Mutating a nanobody against a Leptospiraceae Cys-rich protein

The starting design is a nanobody that sits against a mostly helical surface of a Cys-rich protein from a Leptospiraceae bacterium. All structures and binding changes described here come from computation, and none has been checked by experiment.

Target: MKVSHKAPIRISLFWIWLLTGILSLSCETFRENPELGPCKRGCVEEQNICMLQATSSAEIDLCKESLAKCILRCEREFP

Starting nanobody: DVQLVESGGGLVQPGGSLRLSCAASESISRFRIMAWYRQGPGEQRELVAVIFSMDITAYADSVKGRFTISRDNAKNMVYLLMSNLRPEDTAVYYCNRRRRTPWGQGTQVTVSS

Predicted complex (target, then binder):
């Protein structure tokens, strides 16, 4: 007399199918603008140039202010 | 190498205004950053204003609210509009993209009564 206690759960396939569908829809709904990343990376490059020129804490603060403004501009242009 | 020529300096009374110009020998639309620096008598050259490629600007605290940096890519020009000038703004003003790039001759600004 052989009894198998492992049964494949067909409800799991439903939940897996439902989960993959929800995940796919969520990804499409919240997809990042493809130009946002390159925009922000450009801001960081310009701030790196600025920071290499800075010779005082005041000039460092100026560079950081410029970066913050640049990032906000990117987010406004590529929401 | 790019050449940068500063102009527009002069003698002005306290409270006066000047617009400095910086002419580039090459298209500035390819530069990521442009800046104005100044050097007073016996002082080190200091960063005054910066403009990023997206025209994002920032200023040294000593000039904030009085100076405006701008650029015109079509004319290959960078400007510094200086308002409400003070004696402590007296300096030779330079434009550059970075400190290690060769400096121009600069333009003298003298604020005196």
């Amino acid at each position: 007399m052989k009894v198998s206690h492992k049964a494949p759960i067909r409800i799991s396939l439903f939940w897996i199918w439902l989960l993959t569908g929800i995940l796919s829809l969520s990804c499409e709904t919240f997809r990042e603008n493809p130009e946002l990343g390159p925009c922000k990376r450009g801001c960081v490059e310009e701030q790196n140039i600025c920071m290499l020129q800075a010779t005082s804490s005041a000039e460092i603060d100026l560079c950081k202010e410029s970066l913050a403004k640049c990032i906000l501009r990117c987010e406004r242009e590529f929401p | 190498d790019v050449q940068l020529v500063e102009s527009g300096g002069g003698l002005v009374q306290p409270g006066g205004s000047l617009r400095l110009s910086c002419a580039a020998s090459e298209s500035i639309s390819r530069f990521r950053i442009m800046a104005w620096y100044r050097q007073g008598p016996g002082e080190q050259r200091e960063l005054v204003a910066v403009i990023f490629s997206m025209d994002i600007t920032a200023y040294a605290d000593s000039v904030k609210g009085r100076f405006t940096i701008s650029r015109d890519n079509a004319k290959n020009m960078v400007y510094l509009l200086m308002s409400n000038l003070r004696p402590e703004d007296t300096a030779v003003y330079y434009c550059n993209r970075r400190r290690r790039t060769p400096w121009g001759q600069g333009t003298q600004v003298t604020v005196s009564s």

Numbering is sequential along each chain, with no antibody scheme. The binder's CDR1 meets target Glu45, Glu46, Ile49 and Cys50, while CDR2 reaches target Cys39, Glu46 and the helix from Leu62 to Arg73. CDR3 meets target Gln53, Thr55 and Glu59, and framework residues add contacts at target Glu59, Leu62 and Glu65. Each design mutates the incumbent, the best binder so far.

The first design carries p.Arg32Ile and p.Phe52Met. Binder Arg32 forms a salt bridge with target Glu45, and Phe52 lies against target Glu46, Ser66 and Cys70. Predicted binding is far weaker. No reliable pose emerges, perhaps because a charge pair and an aromatic ring disappear together.

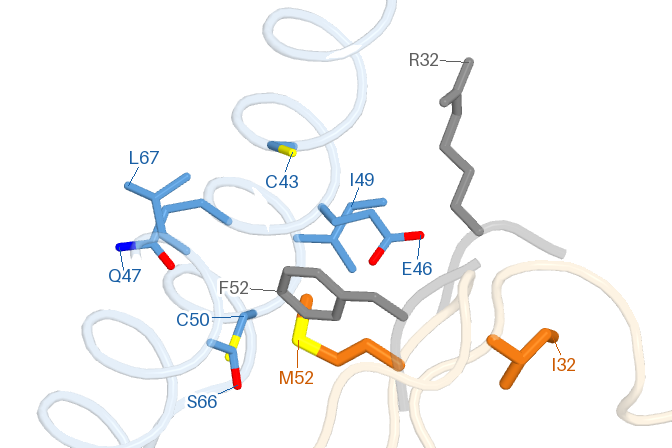
Mutations p.Phe52Met and p.Arg32Ile near target Glu46, Ile49 and Ser66, with old side chains gray, new ones orange and target residues blue. Here and below, any dashes link polar atoms that lie close in one sampled model; the text goes by what most predictions agree on, which may be fewer bonds.

Next come p.Ser53Arg and p.Ile56Lys. Binder Ser53 hydrogen-bonds to target Glu46, and Ile56 rests on target Ser66, Lys69, Cys70 and Arg73. The design ranks far worse and cannot be placed confidently. Arginine may crowd the serine's site, and lysine may be repelled by its basic neighbours.

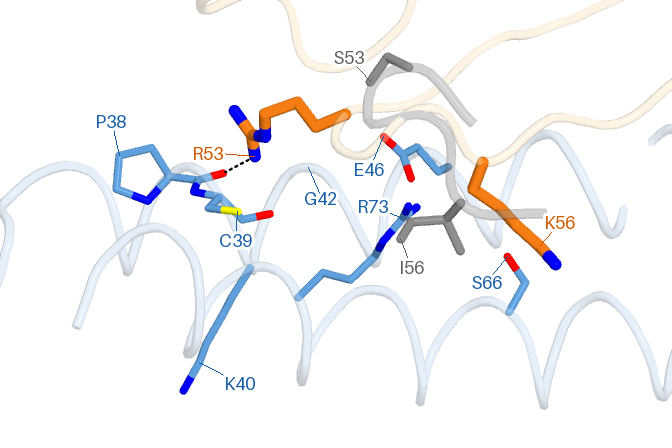
Mutations p.Ile56Lys and p.Ser53Arg with target Glu46, Ser66 and Arg73.

With p.Phe52Tyr and p.Arg99Leu, the ring changes alongside an arginine that hydrogen-bonds to target Gln53 and pairs with target Glu59. The modelled interface deteriorates sharply, leaving no dependable pose. Leucine cannot replace those polar side-chain contacts, which may contribute.

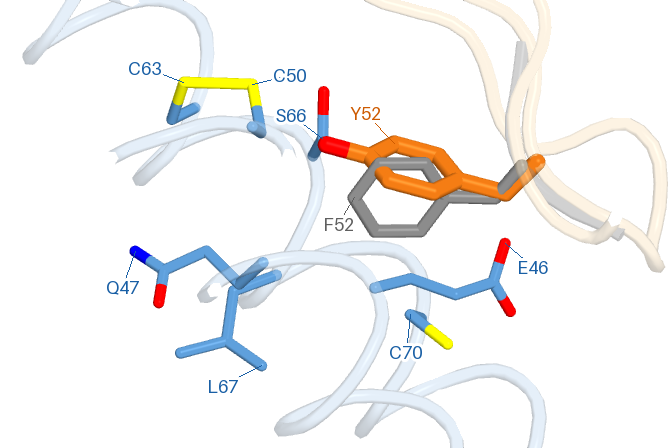
Mutation p.Phe52Tyr, overlaid on the earlier pose, with target Glu46, Cys50 and Ser66.

Another design combines p.Arg32Thr, p.Tyr59Leu and p.Arg97Leu. The first residue pairs with target Glu45, while the others only graze target Leu62 and Ile49, respectively. It comes out far behind in the prediction, its placement uncertain. Losing the salt bridge is one possible cause.

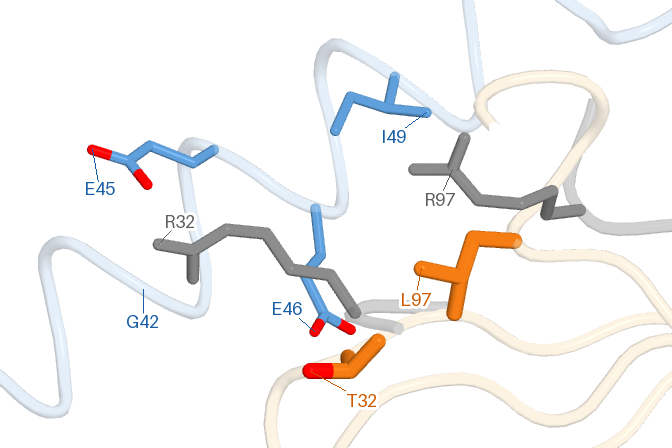
Mutations p.Arg32Thr and p.Arg97Leu beside target Glu45, Glu46 and Ile49.

The pair p.Arg32Lys and p.Tyr59Ser revisits that salt bridge and the light contact with target Leu62. This design ranks better and becomes the incumbent. Binder Lys32 keeps the bridge and the packing against target Glu46 and Ile49, while Ser59 brushes target Leu62 and Glu65. Such similar contacts leave the gain unexplained.

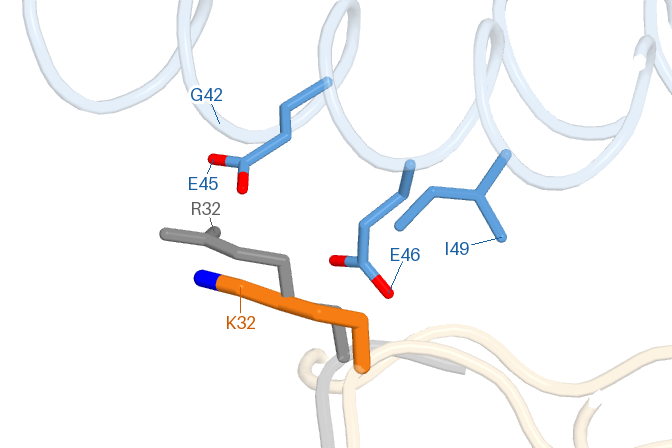
Mutation p.Arg32Lys beside target Glu45, Glu46 and Ile49.

Now p.Phe52Ser, p.Ser53Gln and p.Arg99Gly alter the ring and serine facing target Glu46 and the arginine facing target Glu59. Predicted binding is much weaker, with no trustworthy pose. Lost packing and lost charge pairing could both matter.

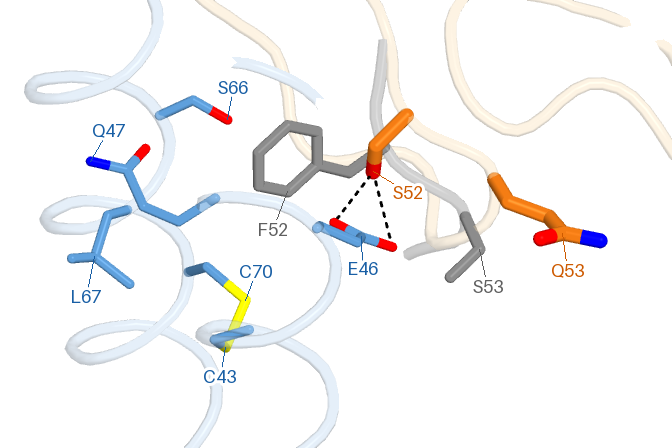
Mutations p.Phe52Ser and p.Ser53Gln with target Glu46, Ser66 and Cys70.

The next mutations are p.Ala58Val and p.Arg98Leu. Binder Ala58 touches target Leu62 and Glu65, and Arg98 leans on target Gln53. The modelled interface improves, and both mutations are kept. Valine also reaches target Ser66, and leucine adds target Ile49, so fuller nonpolar packing may be responsible. Binder Phe52 gains contact with target Cys50 and Arg99 a hydrogen bond to target Thr55, although CDR1 loses some packing.

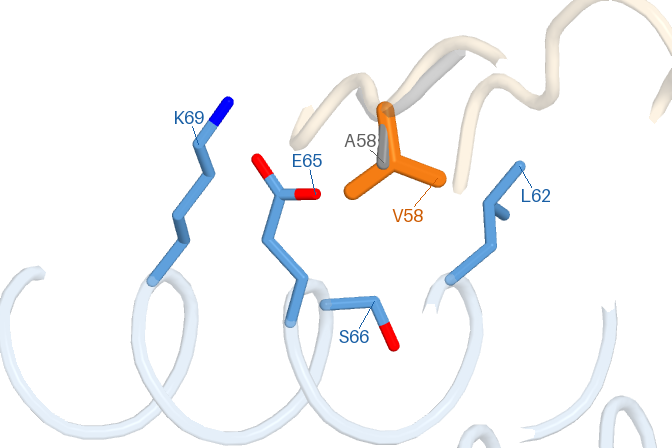
Mutation p.Ala58Val with target Leu62, Glu65 and Ser66.

In p.Phe52Leu with p.Arg99Tyr, the residues replaced are the ring, now against target Glu46, Cys50 and Ser66, and the partner of target Glu59. The design ranks much worse and finds no convincing pose. Plausibly, leucine lacks the necessary flat surface, or tyrosine the charge.

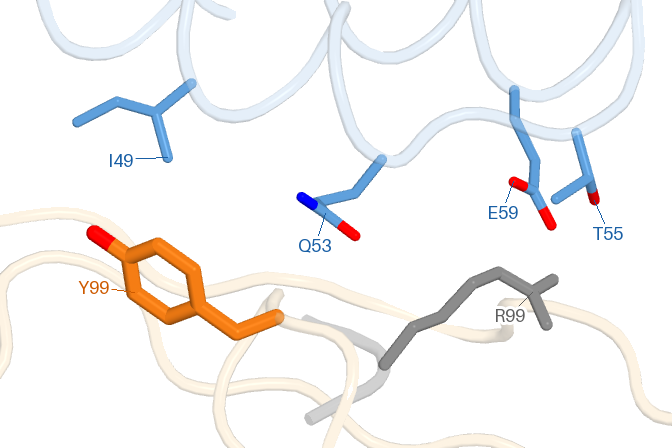
Mutation p.Arg99Tyr, overlaid on the earlier pose, with target Gln53, Thr55 and Glu59.

Mutations p.Phe52Gln and p.Ser59Lys replace the same ring and a serine that skims target Leu62. The result falls far behind in the prediction. Its pose is unresolved, but a polar amide may suit the ring's site poorly.

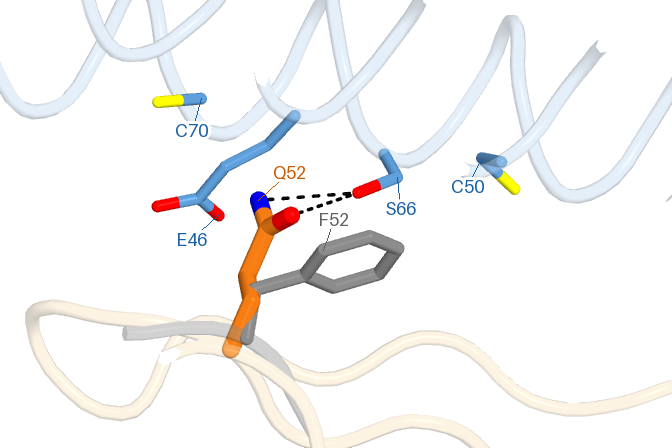
Mutation p.Phe52Gln among target Glu46, Cys50, Ser66 and Cys70.

The following design has p.Ile33Ala, p.Met54Asn and p.Val58Asn. Binder Ile33 contacts target Glu46 and Ile49, Met54 contacts target Cys39 and Arg73, and Val58 covers target Leu62, Glu65 and Ser66. The modelled interface deteriorates greatly. No reliable pose remains, possibly because so much hydrophobic surface goes at once.

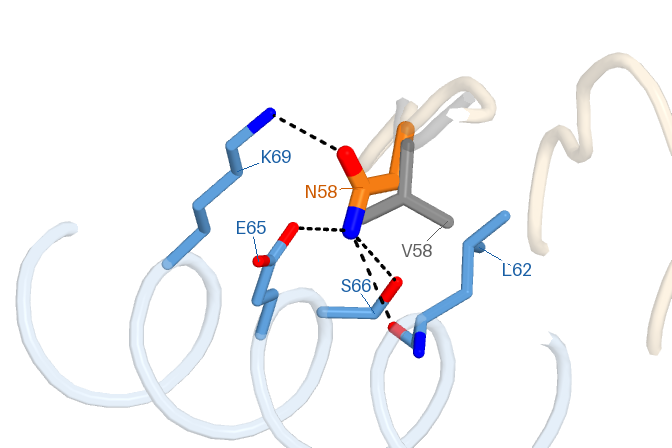
Mutation p.Val58Asn with target Leu62, Glu65 and Ser66.

Together, p.Phe52Tyr and p.Val58Tyr enlarge residues that both touch target Ser66. Predicted binding is far weaker. Crowding against the helix is a reasonable guess, though there is no dependable pose to show it.

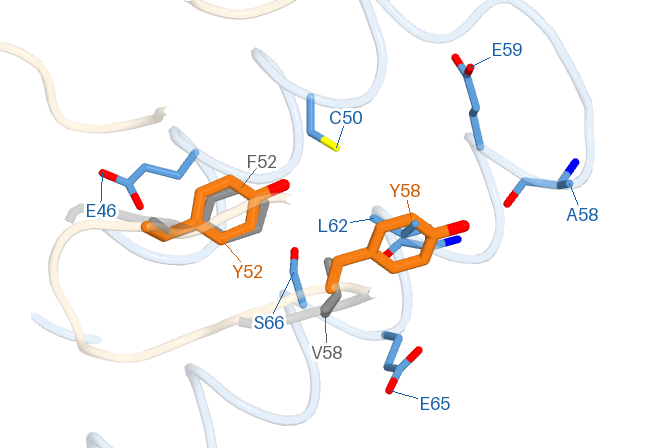
Mutations p.Val58Tyr and p.Phe52Tyr, overlaid on the earlier pose, with target Cys50, Leu62 and Ser66.

Next are p.Val58Ile, p.Leu98Gly and p.Thr101Asp. Binder Val58 sits on target Leu62, Glu65 and Ser66, Leu98 touches target Ile49 and Gln53, and Thr101 has no consistent contact. The design comes out ahead in the prediction and becomes the incumbent. Isoleucine keeps valine's partners, glycine hardly reaches the target, and aspartate makes no lasting contact. Binder Tyr37 gains a hydrogen bond to target Gln53 and Lys32 regains its packing, while Ile33 loses target Glu46 and Arg99 its hydrogen bond to target Thr55. Isoleucine may fill its site better, or glycine may let CDR3 resettle, but neither effect is isolated.

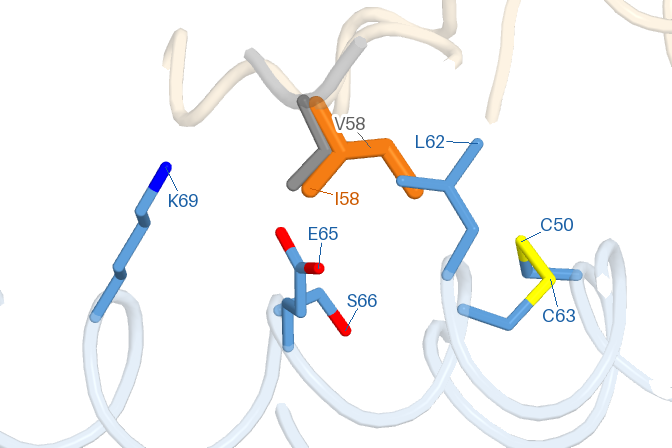
Mutation p.Val58Ile with target Leu62, Glu65 and Ser66.

With p.Phe52Asn and p.Arg99Val, the ring over target Cys50 and the arginine paired with target Glu59 both shrink. This ranks far worse and has no credible placement. Either loss might be enough.

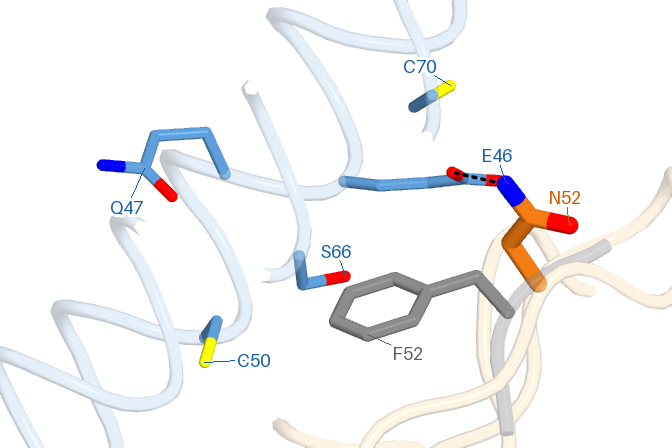
Mutation p.Phe52Asn among target Glu46, Cys50 and Ser66.

Another design joins p.Phe52Tyr, p.Met54Asp and p.Gly98His, changing that ring, the methionine on target Cys39 and Arg73, and the glycine near target Gln53. Predicted binding weakens greatly, and the pose is uncertain. Aspartate could in principle pair with target Arg73, but any such benefit appears outweighed.

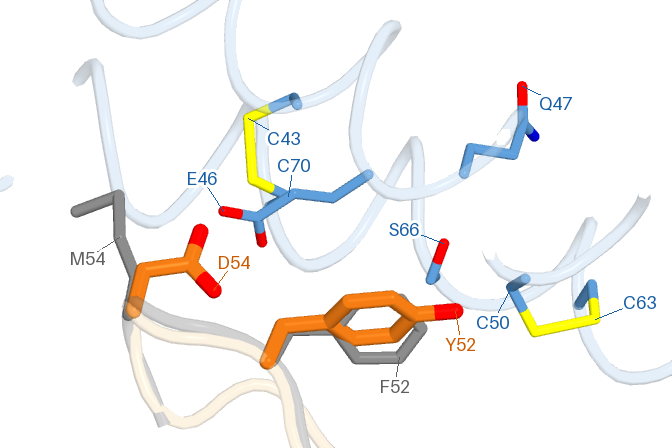
Mutations p.Phe52Tyr and p.Met54Asp, overlaid on the earlier pose, with target Glu46, Cys50 and Cys70.

Mutations p.Lys32Asn and p.Ser59Leu replace a lysine lying along target Glu46 and Ile49 and the serine near target Leu62. The design comes out far behind in the prediction, without a settled pose. This acidic patch may prefer a long, positive side chain.

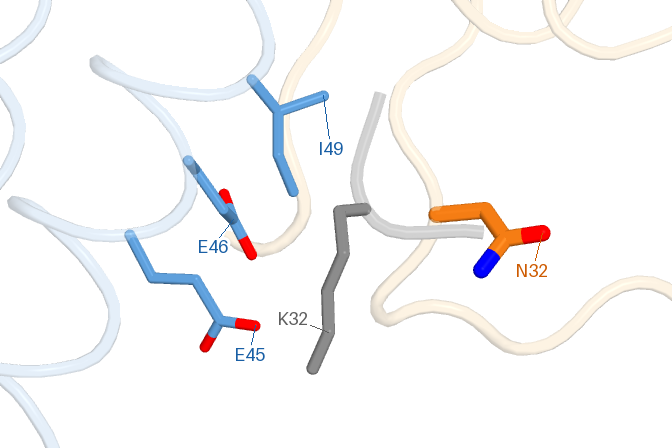
Mutation p.Lys32Asn, overlaid on the earlier pose, with target Glu45, Glu46 and Ile49.

Then come p.Phe52Asp, p.Ile56Thr and p.Ser59Lys. Besides the ring and serine, these replace the isoleucine against target Lys69, Cys70 and Arg73. The modelled interface deteriorates severely, with no reliable placement. Packing is probably lost, and aspartate may repel target Glu46.

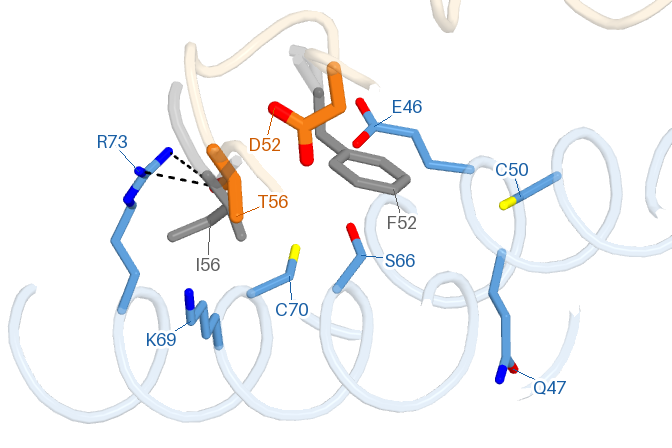
Mutations p.Ile56Thr and p.Phe52Asp with target Glu46, Cys50, Lys69 and Arg73.

The pair p.Thr57Ser and p.Ser59Ala trims a threonine whose backbone hydrogen-bonds to target Lys69 and the serine skimming target Leu62. It ranks far worse. Binder Ser57 only grazes target Lys69, and Ala59 remains marginal. Binder Arg99 gains packing on target Gln53, and Asp61 no longer sits near the like-charged target Glu65. The lost hydrogen bond may outweigh these changes, with threonine's branch perhaps having steadied the backbone.

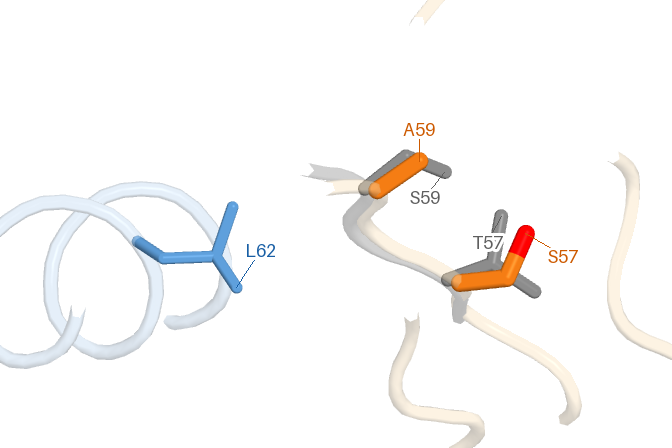
Mutations p.Thr57Ser and p.Ser59Ala with target Leu62.

In p.Phe52Arg, p.Ile58Trp and p.Ser59Lys, residues facing target Cys50, Ser66 and Leu62 become charged or bulkier. Predicted binding is much weaker, and no clear pose results. Buried charge or crowding could be responsible.

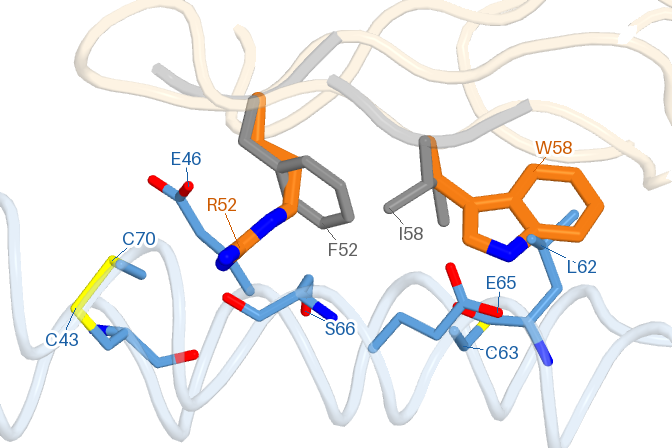
Mutations p.Ile58Trp and p.Phe52Arg, overlaid on the earlier pose, with target Glu46, Leu62 and Ser66.

Mutations p.Lys32Asn, p.Ile56Thr and p.Ser59Tyr change the lysine on target Glu46 and Ile49, the isoleucine on target Lys69, Cys70 and Arg73, and the serine near target Leu62. The design falls far behind in the prediction and docks differently. Asparagine meets target Gly42, threonine brushes target Leu62 and Ser66, and tyrosine has no stable partner. The replaced side chains may have helped hold the earlier orientation.

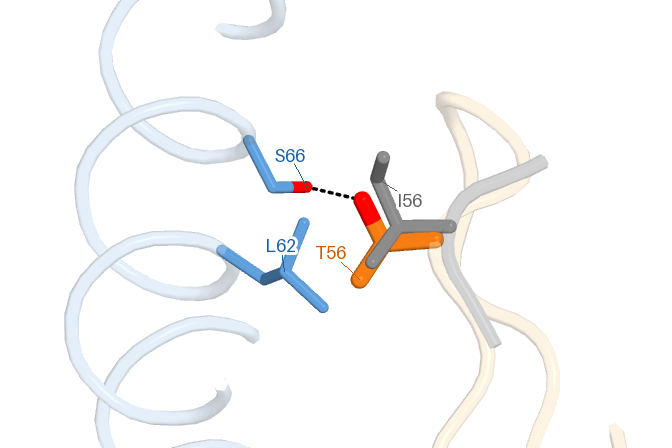
Mutation p.Ile56Thr with target Leu62 and Ser66, the old binder overlaid on the new pose.

The best design overall carries p.Arg32Lys, p.Ala58Ile, p.Tyr59Ser, p.Arg98Gly and p.Thr101Asp. It ranks far better than the start, and its interface is predicted with confidence.

Final nanobody: DVQLVESGGGLVQPGGSLRLSCAASESISRFKIMAWYRQGPGEQRELVAVIFSMDITISADSVKGRFTISRDNAKNMVYLLMSNLRPEDTAVYYCNRGRRDPWGQGTQVTVSS

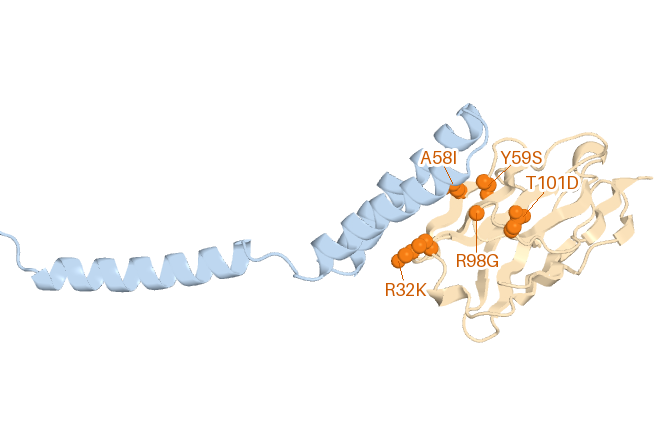
The final complex, with the target pale blue, the binder pale orange and side chains that differ from the start as orange spheres.

The predictions favor a hydrophobic CDR2 surface: binder Phe52 against target Glu46, Cys50 and Ser66, Met54 against target Cys39 and Arg73, and Ile56 against target Lys69, Cys70 and Arg73. A branched aliphatic residue at binder position 58 appears to suit target Leu62, Glu65 and Ser66. Around this core they favor long, positive side chains at binder positions 32 and 99, near target Glu46 and Glu59, respectively. Hydrogen bonds from binder Ser53, Tyr37 and the Thr57 backbone to target Glu46, Gln53 and Lys69, in that order, support the arrangement, as does the salt bridge from binder Lys64 to target Glu65. Binder position 98 tolerates quite different residues.

The predictions disfavor replacing binder Phe52, even with tyrosine, making the core polar, putting aromatic bulk at position 58, or removing the charge at 32 or 99. Because every design changes several residues together, these preferences remain inferences.